# Side-chain recognition between a minibinder and a GspL-like protein

The surface covered by the binder on the GspL-like protein of Escherichia coli had two adjoining parts: a leucine-rich helix and the exposed edge of a β-strand. The starting design, an 80-residue minibinder, laid its first helix against the target helix and paired its second strand with that edge. All structures and binding effects described here were computed, not measured.

Target sequence: MNLRSQVTMALKKYRPQADDTRLLAELSAIASTLKSASLSDIEMRGFTFDQKRQTLHLQLRAANFASFDKLRSALAADYVVQQDALQKEGDAVSGGVTLRRK

Starting design: MTAEEKKNALFQRVFKIVLPLFMPVLKRAAAENGGASDEEIARFAEKKMREGFRVDKDGNVELPANLYADLAEYLRKKNQ

Each candidate carried one substitution in the current lead, the best design so far, which at first was the starting design.

## 1. Val61Leu

Binder Val61, on the pairing strand, packed against target Leu23 and Phe47 and shared a backbone hydrogen bond with Phe49. Leucine was strongly disfavored by the calculation, and valine stayed. The hydrogen bond and the Leu23 contact survived, but packing shifted from Phe47 to Phe49. The shorter, β-branched valine probably suited both the strand and the space beside Phe47 better.

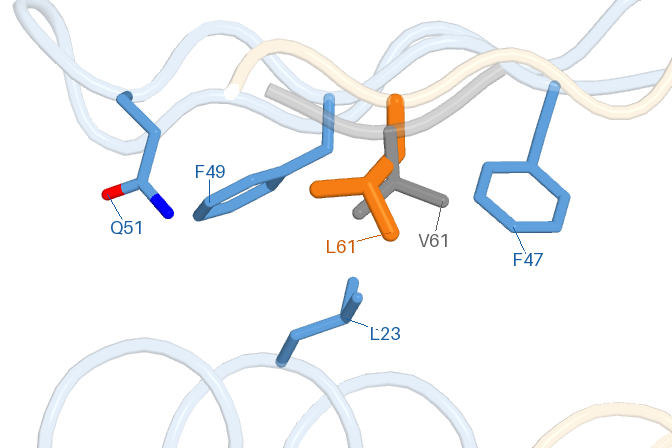
Val61Leu is shown with the old side chain in gray, the new one in orange, and target Leu23, Phe47, Phe49 and Gln51 in blue. Here and below, any dashes link polar atoms that lie close in one sampled model; a bond that most other predictions lack is treated as absent in the text.

## 2. Lys6Val

Lys6, early in the binder's first helix, had no lasting contact with the target. Predicted affinity hardly moved with valine, and the lead stood. Valine made no stable contact either, consistent with a position outside the interface.

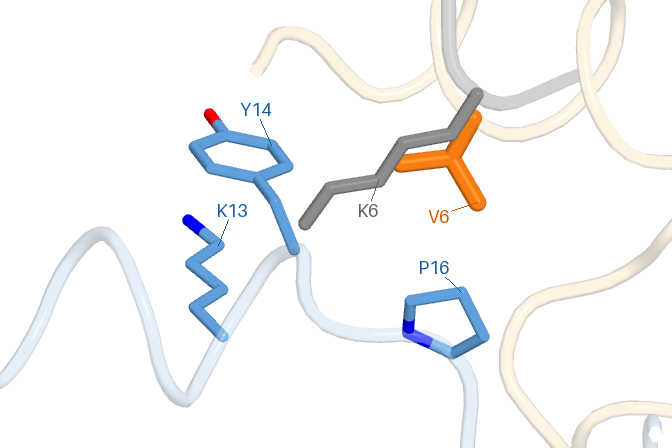
Lys6Val is shown with target Lys13, Tyr14 and Pro16.

## 3. Pro64Trp

In the binder strand, Pro64 only grazed target Arg45 and Gly46. The tryptophan candidate was superior by the score and became the current lead. Trp64 packed against Arg45, Gly46 and Gln59, while binder Tyr68 gained a backbone hydrogen bond to target Glu43. The benefit may have come less from the added ring than from removing proline, which restricts the backbone and lacks an amide hydrogen.

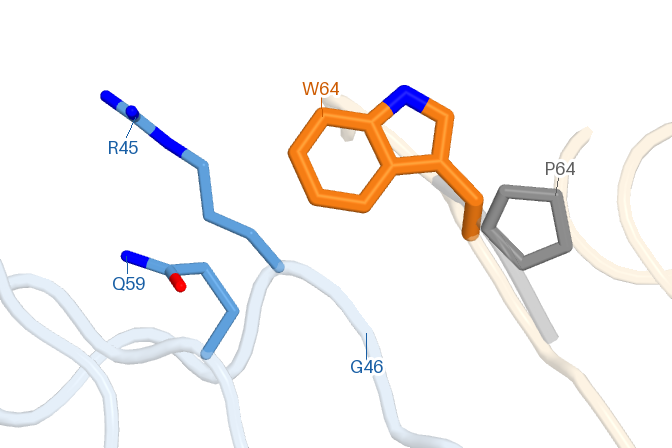
Pro64Trp appears with target Arg45, Gly46 and Gln59.

## 4. Leu21Ile

Leu21 of the binder's first helix rested on Ala31 and Leu34 of the target helix. Its replacement by isoleucine was computed to be neutral and was not kept. Both contacts persisted, suggesting that either isomer could cover this nonpolar patch.

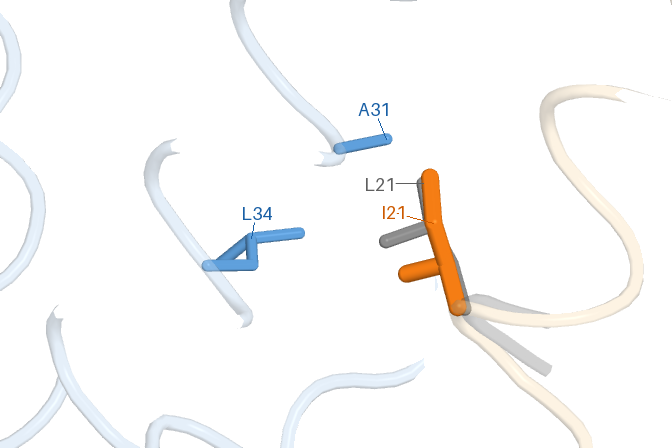
Leu21Ile is drawn with target Ala31 and Leu34.

## 5. Leu10Asn

Nearer the start of that helix, binder Leu10 lay against target Asp20 and Leu24. With asparagine, predicted affinity fell, so leucine remained. Asn10 still touched Asp20 but no longer Leu24. A polar amide was probably a poor substitute for the hydrophobic contact between two leucines.

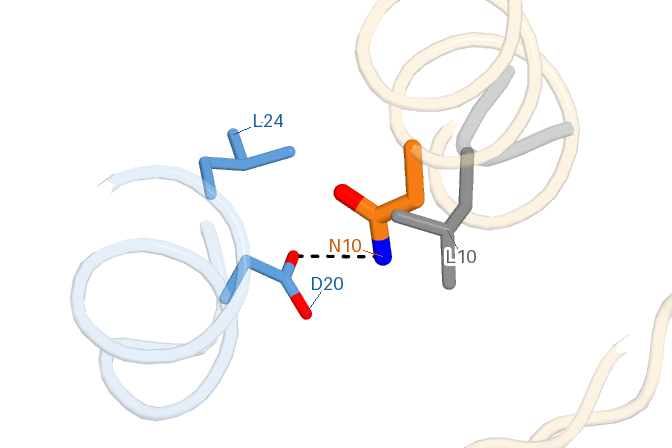
Leu10Asn is shown with target Asp20 and Leu24.

## 6. Trp64Arg

Arginine replaced binder Trp64, which covered target Arg45, Gly46 and Gln59. The calculation scarcely distinguished the two, and tryptophan stayed. Arg64 merely brushed Arg45 and Gly46, which implied that the ring's packing mattered less than the absence of proline.

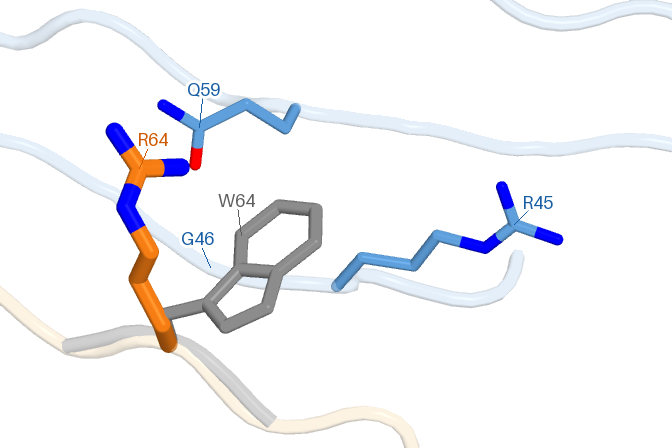
Trp64Arg appears with target Arg45, Gly46 and Gln59.

## 7. Phe22Asn

From the binder's first helix, Phe22 packed against Met44 on the target strand. Asparagine was favored by the calculation, and this candidate, which retained Trp64, became the current lead.

Asn22 still touched Met44 and now hydrogen-bonded to its backbone. Elsewhere, binder Leu21 gained packing on target Met44, binder Asn66 a hydrogen bond to target Arg45, and binder Leu67 a backbone hydrogen bond to target Glu43. The small amide probably satisfied a backbone group that a phenyl ring could not, and may have let its neighbors settle closer.

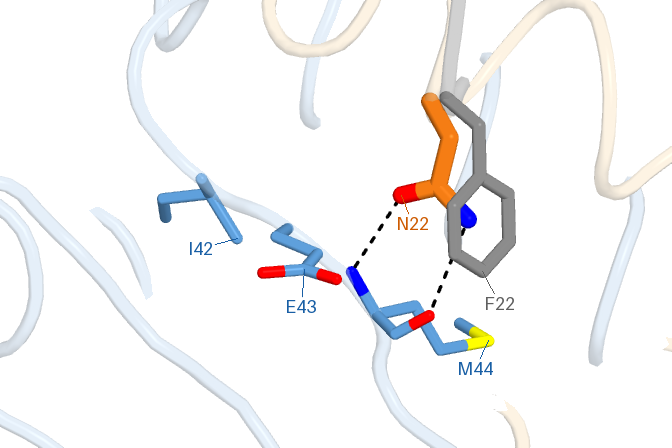
Phe22Asn is drawn with target Ile42, Glu43 and Met44.

## 8. Glu62His

Binder Glu62 leaned on target Thr48 across the paired strands. Histidine left predicted affinity essentially level and was not adopted. It kept the packing and added a hydrogen bond to Thr48, which perhaps only replaced one made with water.

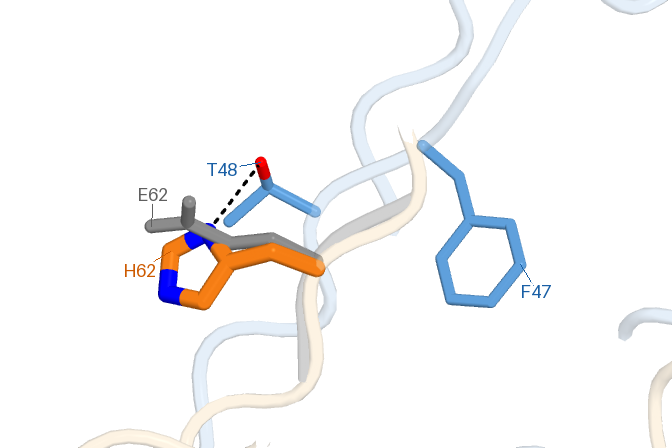
Glu62His is shown with target Phe47 and Thr48.

## 9. Leu67Asn

Leu67, in the binder's third helix, bonded through its backbone to target Glu43. The asparagine candidate was comparable by the score, leaving the lead unchanged. The bond persisted, presumably because it needed no particular side chain, while binder Asn22 took over from Val25 in packing against Glu43.

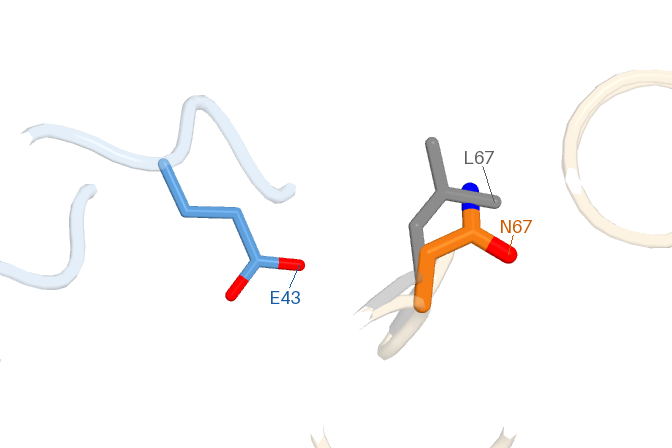
Leu67Asn appears with target Glu43.

## 10. Asn60Tyr

On the binder strand, Asn60 hydrogen-bonded to the backbone of target Gln51. Tyrosine was neither favored nor disfavored by the calculation, and asparagine stayed. Tyr60 lay against target Thr48 and Asp50, but the hydrogen bonds to Gln51 from this position and from binder Gly59 disappeared. The new packing may have offset those losses.

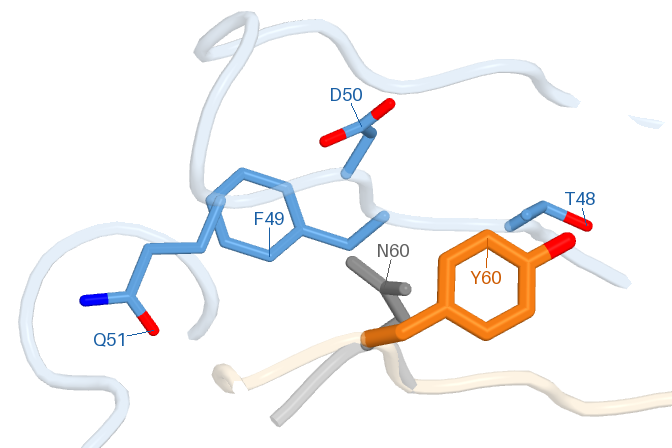
Asn60Tyr is drawn with target Thr48, Phe49, Asp50 and Gln51.

## 11. Val14Ala

Val14, midway along the binder's first helix, contacted target Leu27 and Phe47. Shortening it to alanine made little difference to predicted affinity, and the lead was retained. Ala14 only skimmed target Leu24 and Leu27, and binder Glu62 lost its contact with target Thr48. The contacts did not explain why these losses were tolerated.

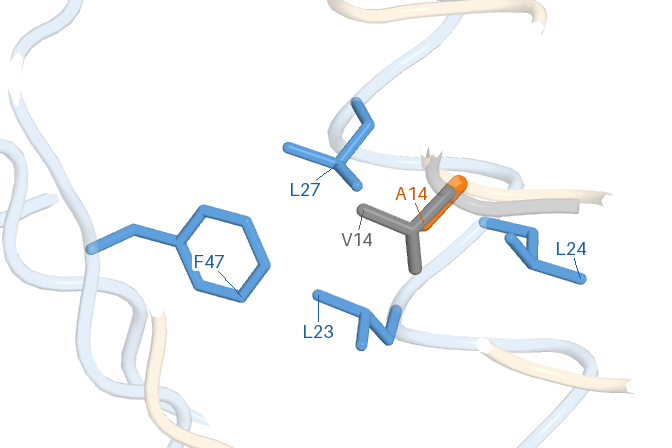
Val14Ala is shown with target Leu23, Leu24, Leu27 and Phe47.

## 12. Tyr68Asn

In the third helix, binder Tyr68 made a backbone hydrogen bond to target Glu43 and rested against Arg61. Asparagine was computed to be about equivalent and was not carried forward. Its backbone bond held, but the Arg61 contact went, as did binder Val25's packing on target Ile42 and binder Leu67's bond to Glu43. These interactions apparently contributed little.

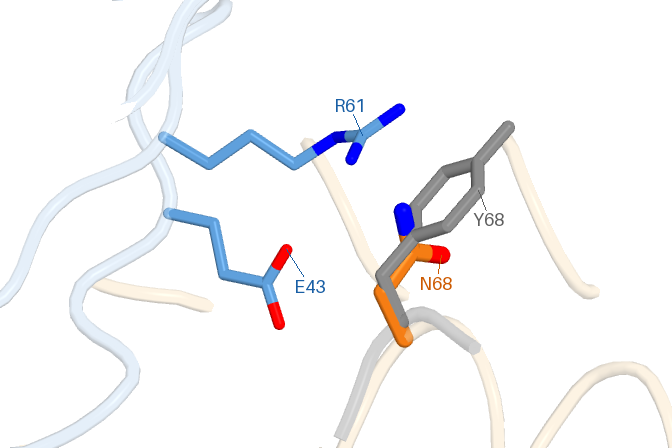
Tyr68Asn appears with target Glu43 and Arg61.

## 13. Leu63Tyr

Binder Leu63, central to the pairing strand, packed against target Gly46 and Phe47 and shared a backbone hydrogen bond with Phe47. By the score, tyrosine roughly matched leucine, which stayed. Tyr63 reproduced the same contacts, suggesting room for a larger uncharged side chain.

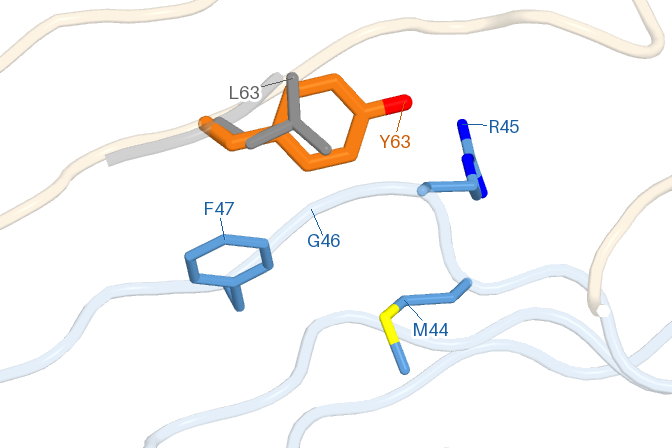
Leu63Tyr is drawn with target Met44, Arg45, Gly46 and Phe47.

## 14. Leu63Arg

The same binder leucine, lying on target Gly46 and Phe47, was changed to arginine. This substitution was computed to be unfavorable and was dropped. Arg63 kept both Phe47 interactions and hydrogen-bonded to the backbone of target Met44 and Arg45, but it lost Gly46, and binder Val25 lost target Glu43. Drawing a charge out of water into a partly nonpolar site probably cost more than the new bonds returned.

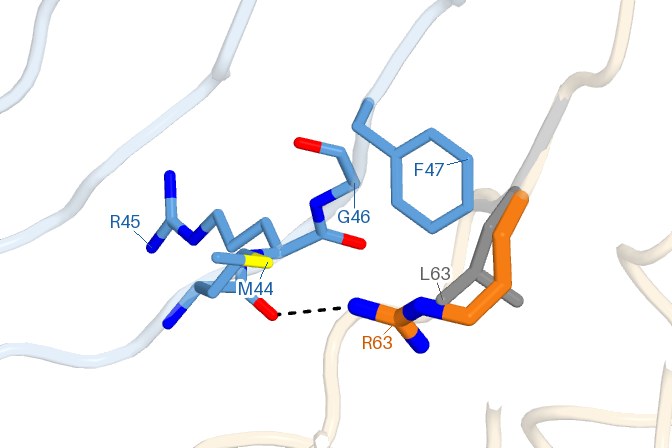
Leu63Arg is shown with target Met44, Arg45, Gly46 and Phe47.

## 15. Trp64Glu

In the current lead, binder Trp64 lay against target Arg45 and Gln59. Predicted affinity held steady with glutamate, and tryptophan was retained. Despite its opposite charge, Glu64 made only glancing contact with Arg45. This again suggested that the position mainly needed to be free of proline.

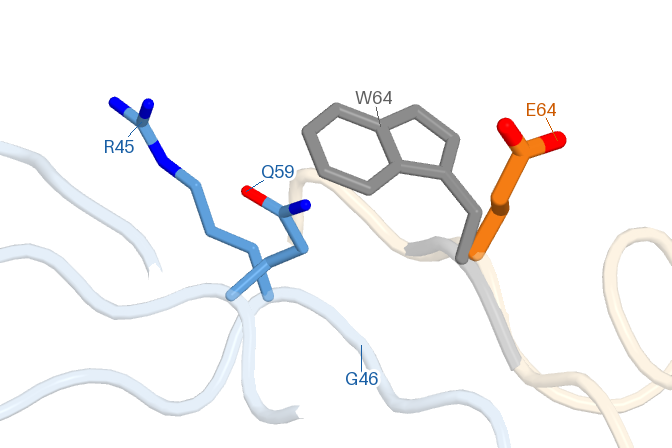
Trp64Glu appears with target Arg45, Gly46 and Gln59.

## 16. Pro24Asn

Pro24 of the binder's first helix touched Ser40 in a target loop. The calculation showed no clear preference for asparagine, so proline stayed. Asn24 kept the contact, while binder Arg28 traded its hydrogen bond to the Ser40 backbone for a salt bridge with target Asp41, possibly an even exchange.

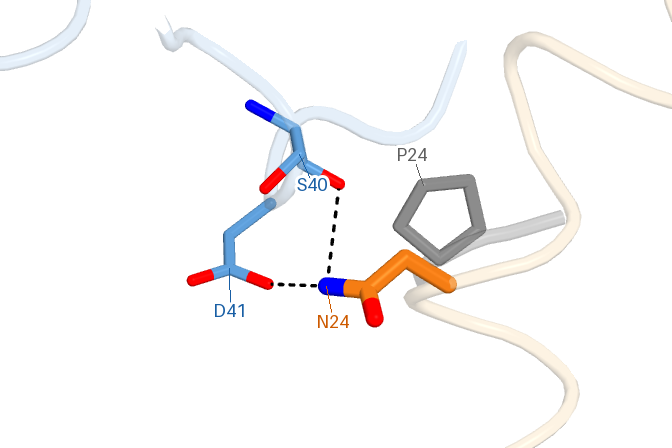
Pro24Asn is drawn with target Ser40 and Asp41.

## 17. Glu62Gln

Glutamine removed the charge of binder Glu62, the strand residue resting on target Thr48. The candidate was on a par with the lead by the score and did not replace it. The packing remained, so charge seemed unimportant here, as with histidine.

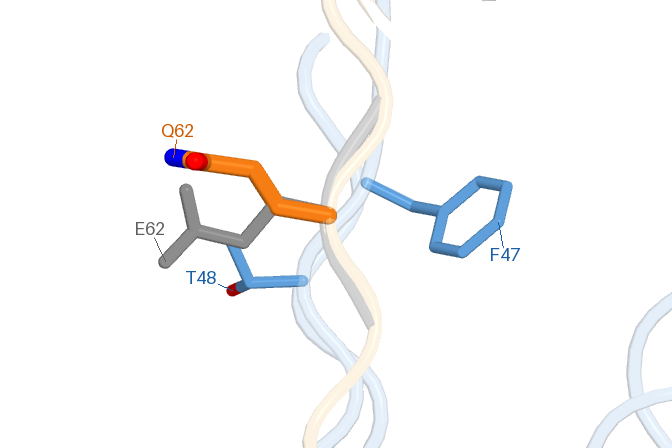
Glu62Gln is shown with target Phe47 and Thr48.

## The final design and the target's preferences

The best design was candidate 7, carrying Pro64Trp and Phe22Asn. It was far superior to the starting design by the score, and its interface was predicted with confidence.

Final design: MTAEEKKNALFQRVFKIVLPLNMPVLKRAAAENGGASDEEIARFAEKKMREGFRVDKDGNVELWANLYADLAEYLRKKNQ

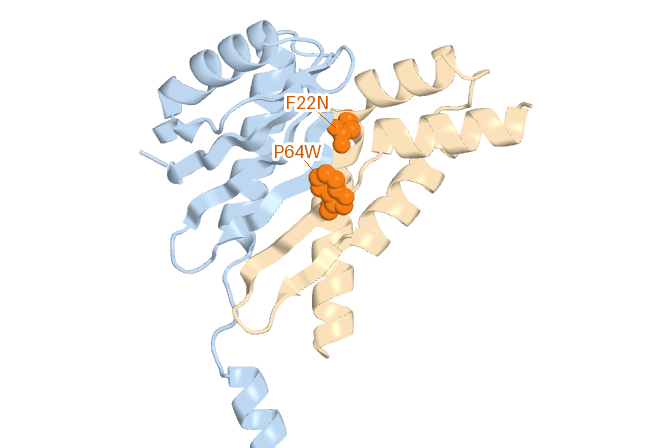
The whole final complex is shown with the target in pale blue, the binder in pale orange, and the side chains changed by Phe22Asn and Pro64Trp as orange spheres.

The predictions favored a binder strand whose backbone paired at positions 61, 63 and 65 with target Phe49, Phe47 and Arg45. They preferred compact valine at 61 and a bulky uncharged residue, leucine or tyrosine, at 63. Tryptophan, arginine and glutamate served about equally at 64.

On the binder's first helix, they favored hydrophobic leucine at 10 against target Leu24, an aliphatic residue at 21, and asparagine at 22 to reach the backbone of target Met44. Binder positions 6, 14, 24, 60, 62, 67 and 68 tolerated the substitutions tried.

The choices to avoid, by these predictions, were above all leucine at binder position 61, and also asparagine at 10, phenylalanine at 22, arginine at 63 and proline at 64.